The target was a winged helix-turn-helix transcriptional regulator from a Methanomassiliicoccales archaeon.

Target sequence: MRGVERNRIAVFLIDPVVLYILAATSKRCLTVSEIAPVVNLPAATCYKLIYQMDKLGLVAFCGNGRNNGRGKAAAYTSVLKEMHLEMKNSVIVLRVTWKNGTSDEFRKDLVPQTAEKVTYGTMGVMPSEADAASE

Starting minibinder: GSVSLTFEEIVSLLEFAREVQKAMEGGDEEEADEEIDQAIEHFLSARGIKISRRKRRRMRRKVKKAVKGKKHGLIFFIFLIIYAAARA

Co-folded model of the target and the binder:
């Protein structure tokens, strides 16, 4: 996993909308039309987000479904099996287990004097990006 | 101190944050505050956590700020819960 892709995955995994999608598709295979109302997004916005999550490997194609009663539409399911968020000594650690059995760990240090970007993993790589992510 | 949340608990916090956001968008601030207070009380009591009325009002203010924090709303919300629970 390249560092840039890993950083993007970390940013996605702290996004509430992304987490809603992963939860909604955890045990279901759903089309974008079925996901969009669950997460309260316009269909076009939801489609773009699902496309990016698929590119990052956070959801996987799992078959075809209906698109509002007409035609076929791709359906997706979450590849996330389990997630734990821990806070210890002002460090946030996000541990994920994927359905294929592998795991990843992402860290963010909340102490100002450790504002350097060197950690085991990141939930927001750059201070300016973290500020934008907070907004 | 360390606090650990499972994915199910994280999703519950997100749903709670969504409820707070919807209440804040309703336009009536007093009605929104009441809904937020009830949601906080329900969320904490489901976890066996009791807090004083003063701590609940303080938490309501922090929860409202965390929900307005947007993308990091989950992290700020978890901080607020941990902070309130540590005082119990």
């Amino acid at each position: 996993m390249r560092g840039v892709e890993r950083n993007r995955i970390a940013v996605f995994l702290i996004d509430p909308v992304v987490l809603y999608i992963l939860a909604a598709t955890s045990k279901r295979c759903l089309t974008v039309s079925e996901i969009a109302p669950v997460v309260n997004l316009p269909a076009a916005t939801c489609y773009k987000l699902i496309y990016q999550m698929d590119k990052l490997g956070l959801v996987a194609f799992c078959g075809n479904g209906r698109n509002n009663g007409r035609g076929k539409a791709a359906a997706y399911t979450s590849v996330l099996k389990e997630m734990h968020l821990e806070m210890k000594n002002s460090v946030i650690v996000l541990r994920v287990t994927w359905k294929n059995g592998t795991s990843d760990e992402f860290r963010k240090d909340l102490v100002p004097q450790t504002a350097e970007k060197v950690t085991y993993g990141t939930m927001g790589v750059m201070p300016s990006e973290a500020d934008a992510a907070s907004e | 101190g360390s606090v650990s949340l499972t994915f199910e608990e994280i999703v519950s916090l997100l749903e709670f944050a969504r409820e707070v956001q919807k209440a804040m968008e309703g336009g009536d601030e007093e009605e929104a505050d009441e809904e937020i207070d009830q949601a906080i009380e329900h969320f904490l009591s489901a976890r066996g956590i009791k807090i004083s009325r003063r701590k609940r009002r303080r938490m309501r203010r922090k929860v409202k700020k965390a929900v307005k924090g947007k993308k990091h709303g989950l992290i700020f919300f978890i901080f607020l819960i941990i902070y309130a629970a540590a005082r119990a």

All structures and effects on binding were computed, not measured.

The first candidate, Thr6→Gly in the binder's strand, left predicted affinity about the same. Both residues only grazed target Met83 and His84, so the threonine side chain seemed to contribute little, although the pose shifted. The starting design remained the current lead.

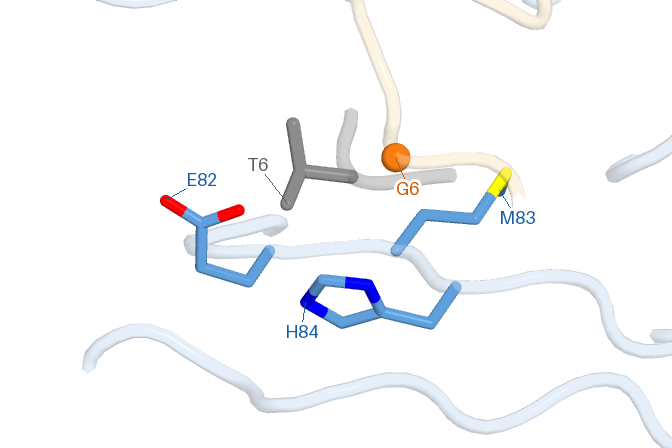
Thr6→Gly near target Glu82, Met83 and His84, with the old side chain in gray, the new residue in orange and target residues in blue. Only one of the repeated predictions is pictured each time, with dashes for its possible hydrogen bonds; the text follows the consensus of the predictions, so the two can differ.

Leu5→Arg, Phe7→Lys, Ile78→Leu and Phe79→Leu together were predicted to weaken binding. Binder Leu5 had shared a backbone hydrogen bond with target Leu85, and binder Phe7 had nestled among target Leu19, Leu22, Ala23, Leu80 and Met83. A charge would plausibly suit that greasy pocket poorly, but the candidate could not be placed reliably and no change was isolated.

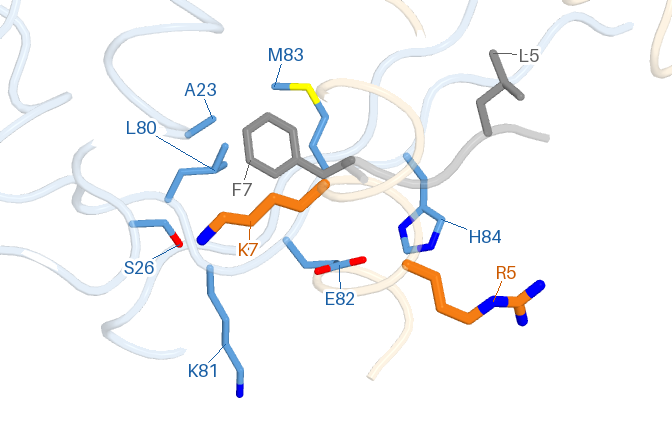
Phe7→Lys and Leu5→Arg, overlaid on the earlier pose near target Ala23, Leu80, Met83 and His84.

With Arg18→Trp and Lys71→Leu, predicted affinity was lower. Arg18, in the binder's first helix, had rested against target Tyr20, while loop residue Lys71 had no lasting contact. Both changes traded a charge for a hydrophobic group, but without a dependable pose the cause stayed unclear.

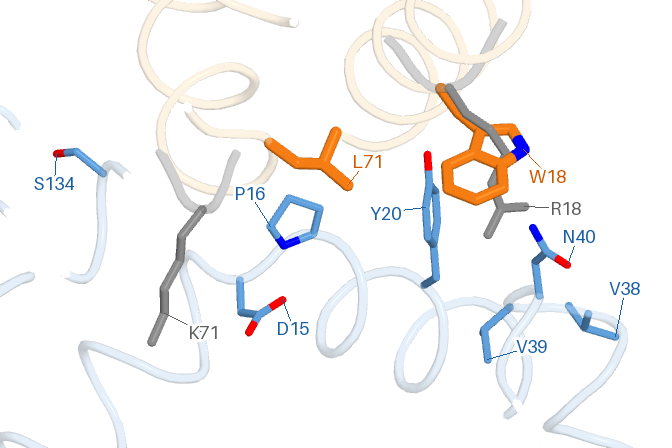
Arg18→Trp and Lys71→Leu, overlaid on the earlier pose near target Asp15, Pro16 and Tyr20.

Leu5→Phe was predicted to strengthen binding and became the current lead. The strand kept its backbone hydrogen bond to target Leu85, and the ring now lay against target Leu85 and Met87, probably covering this nonpolar surface better. As the pose shifted, binder Ser4 reached target Glu86 and binder Phe77 met target Ile92, while binder Ile10 left target Met83.

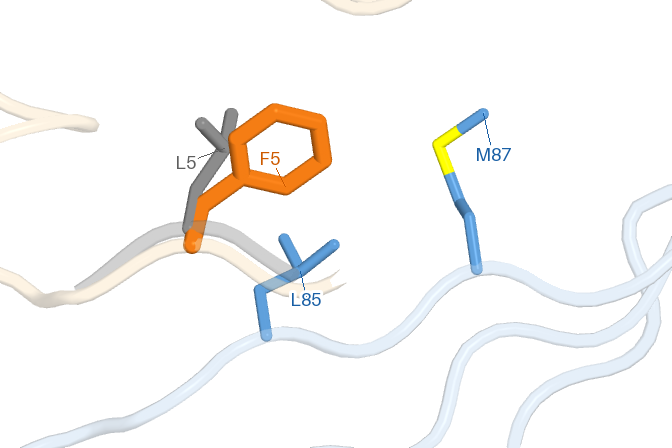
Leu5→Phe beside target Leu85 and Met87.

Combining Phe5→Ile, Phe7→Glu, Val11→Ala and Ile81→Leu gave far lower predicted affinity, with no trustworthy pose. The candidate removed both rings from the binder's N-terminal contact surface and shortened the side chain touching target Ala23. A carboxylate in the hydrophobic pocket around binder position 7 was a likely cost, though inseparable from the others.

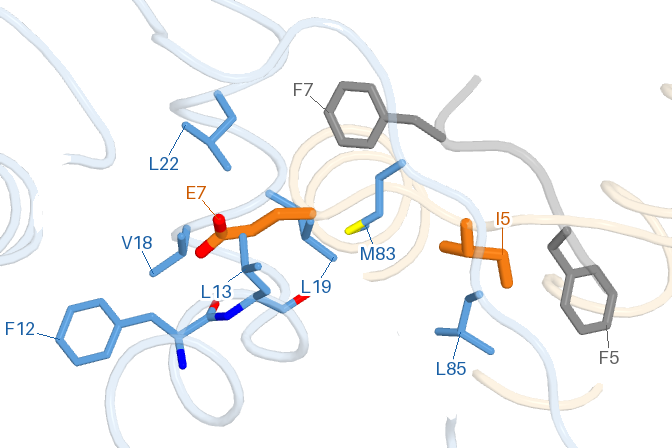
Phe7→Glu and Phe5→Ile, overlaid on the earlier pose near target Leu19, Leu22, Met83 and Leu85.

Val11→Met with Phe77→Asp gave higher predicted affinity, and both were carried forward. In the binder's first helix, valine had contacted target Ala23, whereas the longer, flexible methionine also reached target Leu19 and Tyr20. In the fourth helix, Asp77 gave up phenylalanine's contacts with target Ile92 and Leu110. The pose moved, bringing binder Ile75 against target Ile14. Methionine's reach may have outweighed the lost packing, but neither change was tested alone.

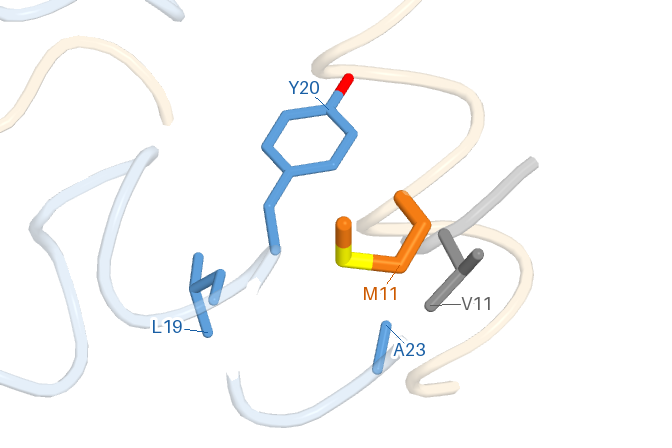
Val11→Met beside target Leu19, Tyr20 and Ala23.

Phe7→Leu and Tyr83→Lys were predicted to weaken binding greatly. In the current lead, binder Phe7 sat among target Leu22, Ala23, Leu80 and Met83, and binder Tyr83 leaned on target Met87. Leucine may have underfilled the pocket, and lysine may have replaced the tyrosine ring poorly; the pose was too uncertain to tell.

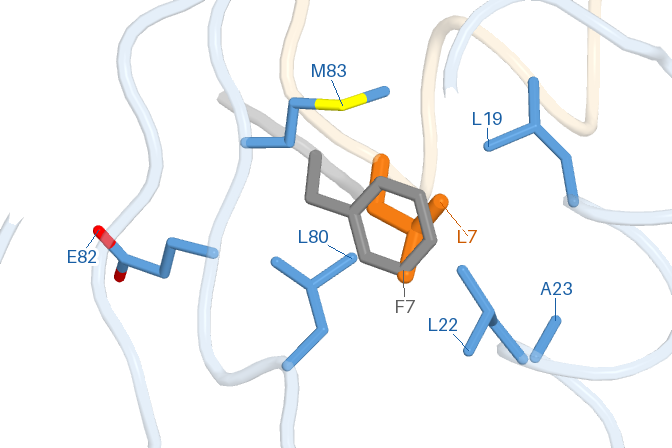
Phe7→Leu with target Leu19, Leu22, Ala23, Leu80 and Met83.

For Phe7→Tyr alone, predicted affinity was far lower, and no reliable pose emerged. The only addition was a hydroxyl on the ring that had occupied the pocket by target Leu22 and Leu80. This suggested that the pocket lacked either the room or a hydrogen-bond partner for a polar tip.

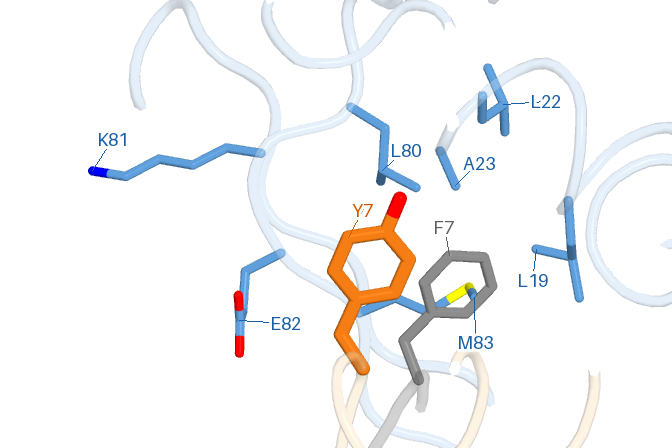
Phe7→Tyr with target Leu19, Leu22, Ala23, Leu80 and Met83.

Glu15→Asp, in the binder's first helix, was predicted to strengthen binding. Glutamate had hydrogen-bonded to target Tyr20; aspartate did so too, and its backbone now bonded to that tyrosine as well. The shorter acid may have allowed a closer fit, offsetting the lost contact between binder Arg18 and target Met126. This candidate became the current lead.

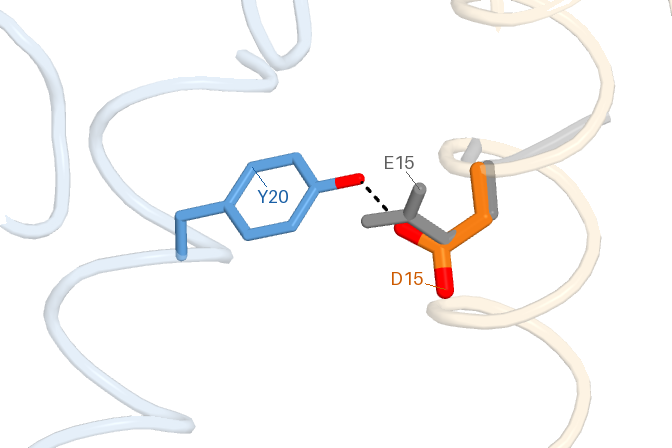
Glu15→Asp beside target Tyr20.

His72→Arg made no appreciable difference to predicted affinity and was set aside. From a binder loop, histidine had touched target Ile14. Arginine kept that contact, reached target Val11 and formed a salt bridge with target Asp15. The added contacts brought no evident benefit, perhaps because desolvating and ordering a long charged side chain cancelled the gain.

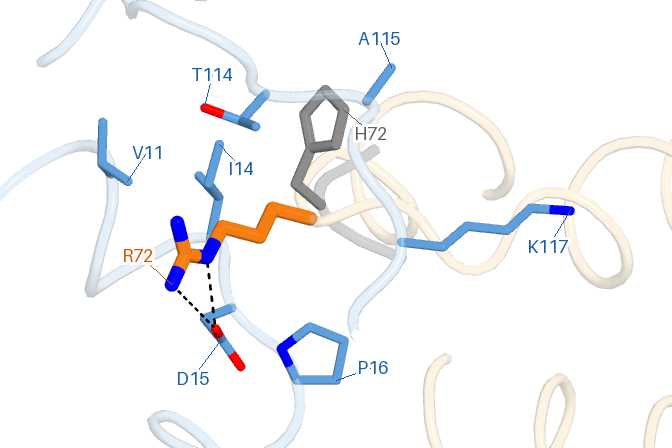
His72→Arg near target Val11, Ile14, Asp15 and Pro16.

Phe5→Tyr was predicted to weaken binding sharply. The backbone hydrogen bond to target Leu85 survived, but the pose shifted, and binder Ile10, His72 and Phe76 parted from target His84, Ile14 and Lys108, respectively. Accommodating the hydroxyl seemed to disturb packing well beyond the strand.

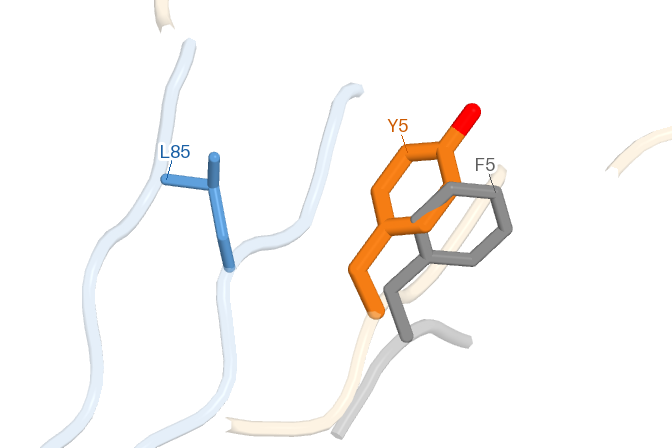
Phe5→Tyr beside target Leu85.

After Lys71→Ser, predicted affinity was essentially unchanged, and the current lead stood. The loop lysine had only brushed target Ile14 and Pro16, and serine made no persistent contact, consistent with a position at the margin of the interface.

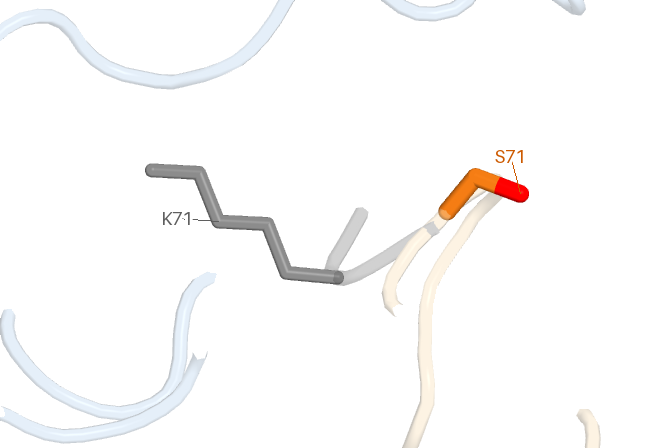
Lys71→Ser, with the old binder overlaid on the new pose and no target residue close enough to draw.

Tyr83→Leu, in the binder's fourth helix, gave much lower predicted affinity. Leucine still touched target Met87, but the binder settled differently: its Phe79 lost target Glu86 and its His72 lost target Ile14, while contacts formed near its N-terminus. The broad ring may have supported an arrangement that a smaller, branched side chain could not.

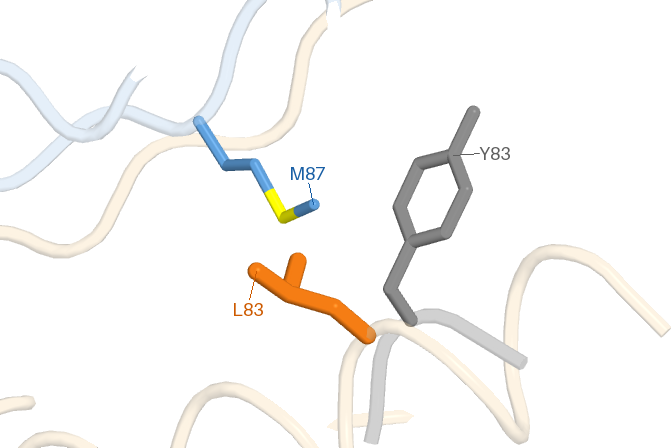
Tyr83→Leu beside target Met87.

The set Met11→Phe, Val67→Ile, Lys71→Trp and Ile75→Leu was predicted to weaken binding severely and could not be positioned with confidence. A rigid ring replaced the methionine lying across target Leu19, Tyr20 and Ala23, and the side chain against target Ile14 changed its branching. Either might have spoiled the fit, as might the bulky loop tryptophan. Binder Val67 had made no stable target contact.

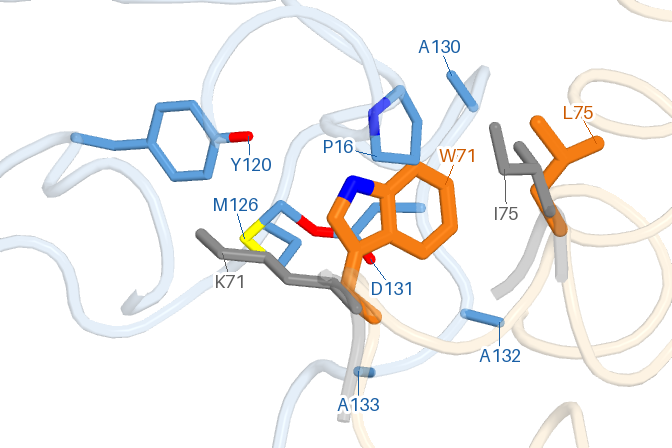
Lys71→Trp and Ile75→Leu, overlaid on the earlier pose near target Pro16, Tyr120 and Met126.

With Phe7→Trp and Leu80→Phe, predicted affinity was far lower. Tryptophan kept the backbone hydrogen bond to target Met83 but exchanged target Leu22 for Leu19. Binder position 80 left target Ile92 for Met87 and Pro112, and in the shifted pose binder Ile10 lost target Met83 and His84. The larger side chains may have pried apart neighboring contacts, though their shares were unresolved.

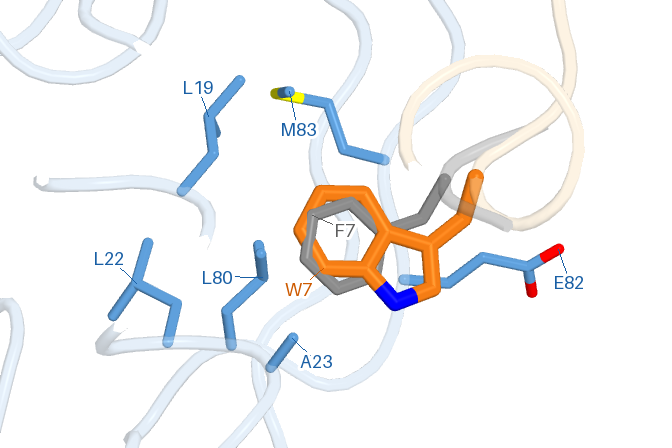
Phe7→Trp with target Leu19, Leu22, Ala23, Leu80 and Met83.

Val3→Leu, Lys71→Ser, His72→Arg and Leu74→Met together were predicted to strengthen binding, and all entered the current lead. Where binder Val3 had only skimmed the target strand, Leu3 made a backbone hydrogen bond with target Met87. Binder Arg72 left target Ile14 for Val11 and Gln113 and hydrogen-bonded to the backbone of target Glu116. Binder Ser71 had no lasting contact, and Met74, like the leucine before it, grazed target Pro16. Since the changes at 71 and 72 had each been neutral alone, better strand pairing or a joint effect seemed plausible.

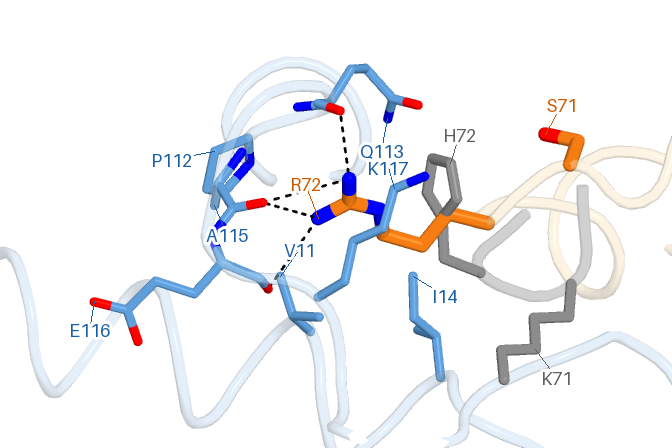
His72→Arg and Lys71→Ser near target Val11, Ile14, Gln113 and Glu116.

Phe79→Leu gave much lower predicted affinity. From the binder's fourth helix, phenylalanine had spanned target Leu85, Glu86, Met87 and Ile92, of which leucine retained only Leu85 and Met87. The pose shifted, and gains elsewhere, including a salt bridge from binder Arg72 to target Asp15, apparently could not make up for the ring.

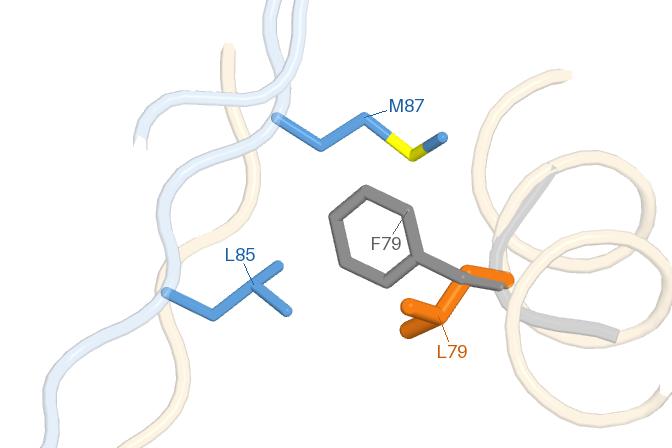
Phe79→Leu near target Leu85 and Met87, with the old binder overlaid on the new pose.

The best design overall carried Val3→Leu, Leu5→Phe, Val11→Met, Glu15→Asp, Lys71→Ser, His72→Arg, Leu74→Met and Phe77→Asp. Its predicted affinity was far higher than that of the starting design, and its interface was modelled with confidence.

Final sequence: GSLSFTFEEIMSLLDFAREVQKAMEGGDEEEADEEIDQAIEHFLSARGIKISRRKRRRMRRKVKKAVKGKSRGMIFDIFLIIYAAARA

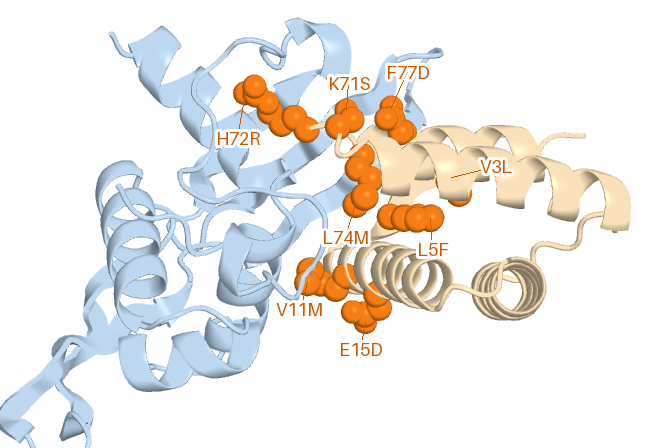
The final complex, with the target in pale blue, the binder in pale orange and side chains that differ from the start as orange spheres.

For this target, the predictions favored a binder strand paired with the target's own, flanked by closely fitted hydrophobic side chains. Binder Leu3, Phe5 and Phe7 made backbone hydrogen bonds with target Met87, Leu85 and Met83, respectively. Phenylalanine beat leucine and tyrosine at position 5, and every candidate that replaced it at position 7, in the pocket of target Leu22, Ala23, Leu80 and Met83, fared worse.

Along the binder's first helix, the favored design placed nonpolar Ile10 on the target strand, flexible Met11 and Leu14 against target Leu19 and Tyr20, and a short acid at position 15 to hydrogen-bond with that tyrosine. In the fourth helix, aromatic Phe79 and Tyr83 were preferred over target Met87, while binder Ile75, Phe76 and Leu80 covered the patch around target Ile14, Leu85 and Ile92. Binder positions 6, 71 and 72 tolerated the single changes tried.

The predictions argued against adding a hydroxyl to the rings at binder positions 5 or 7, or reducing those at 79 or 83 to leucine. Charges at 5 and 7 and extra bulk at 7, 11 and 80 also looked unfavorable, though these were tried only alongside other changes.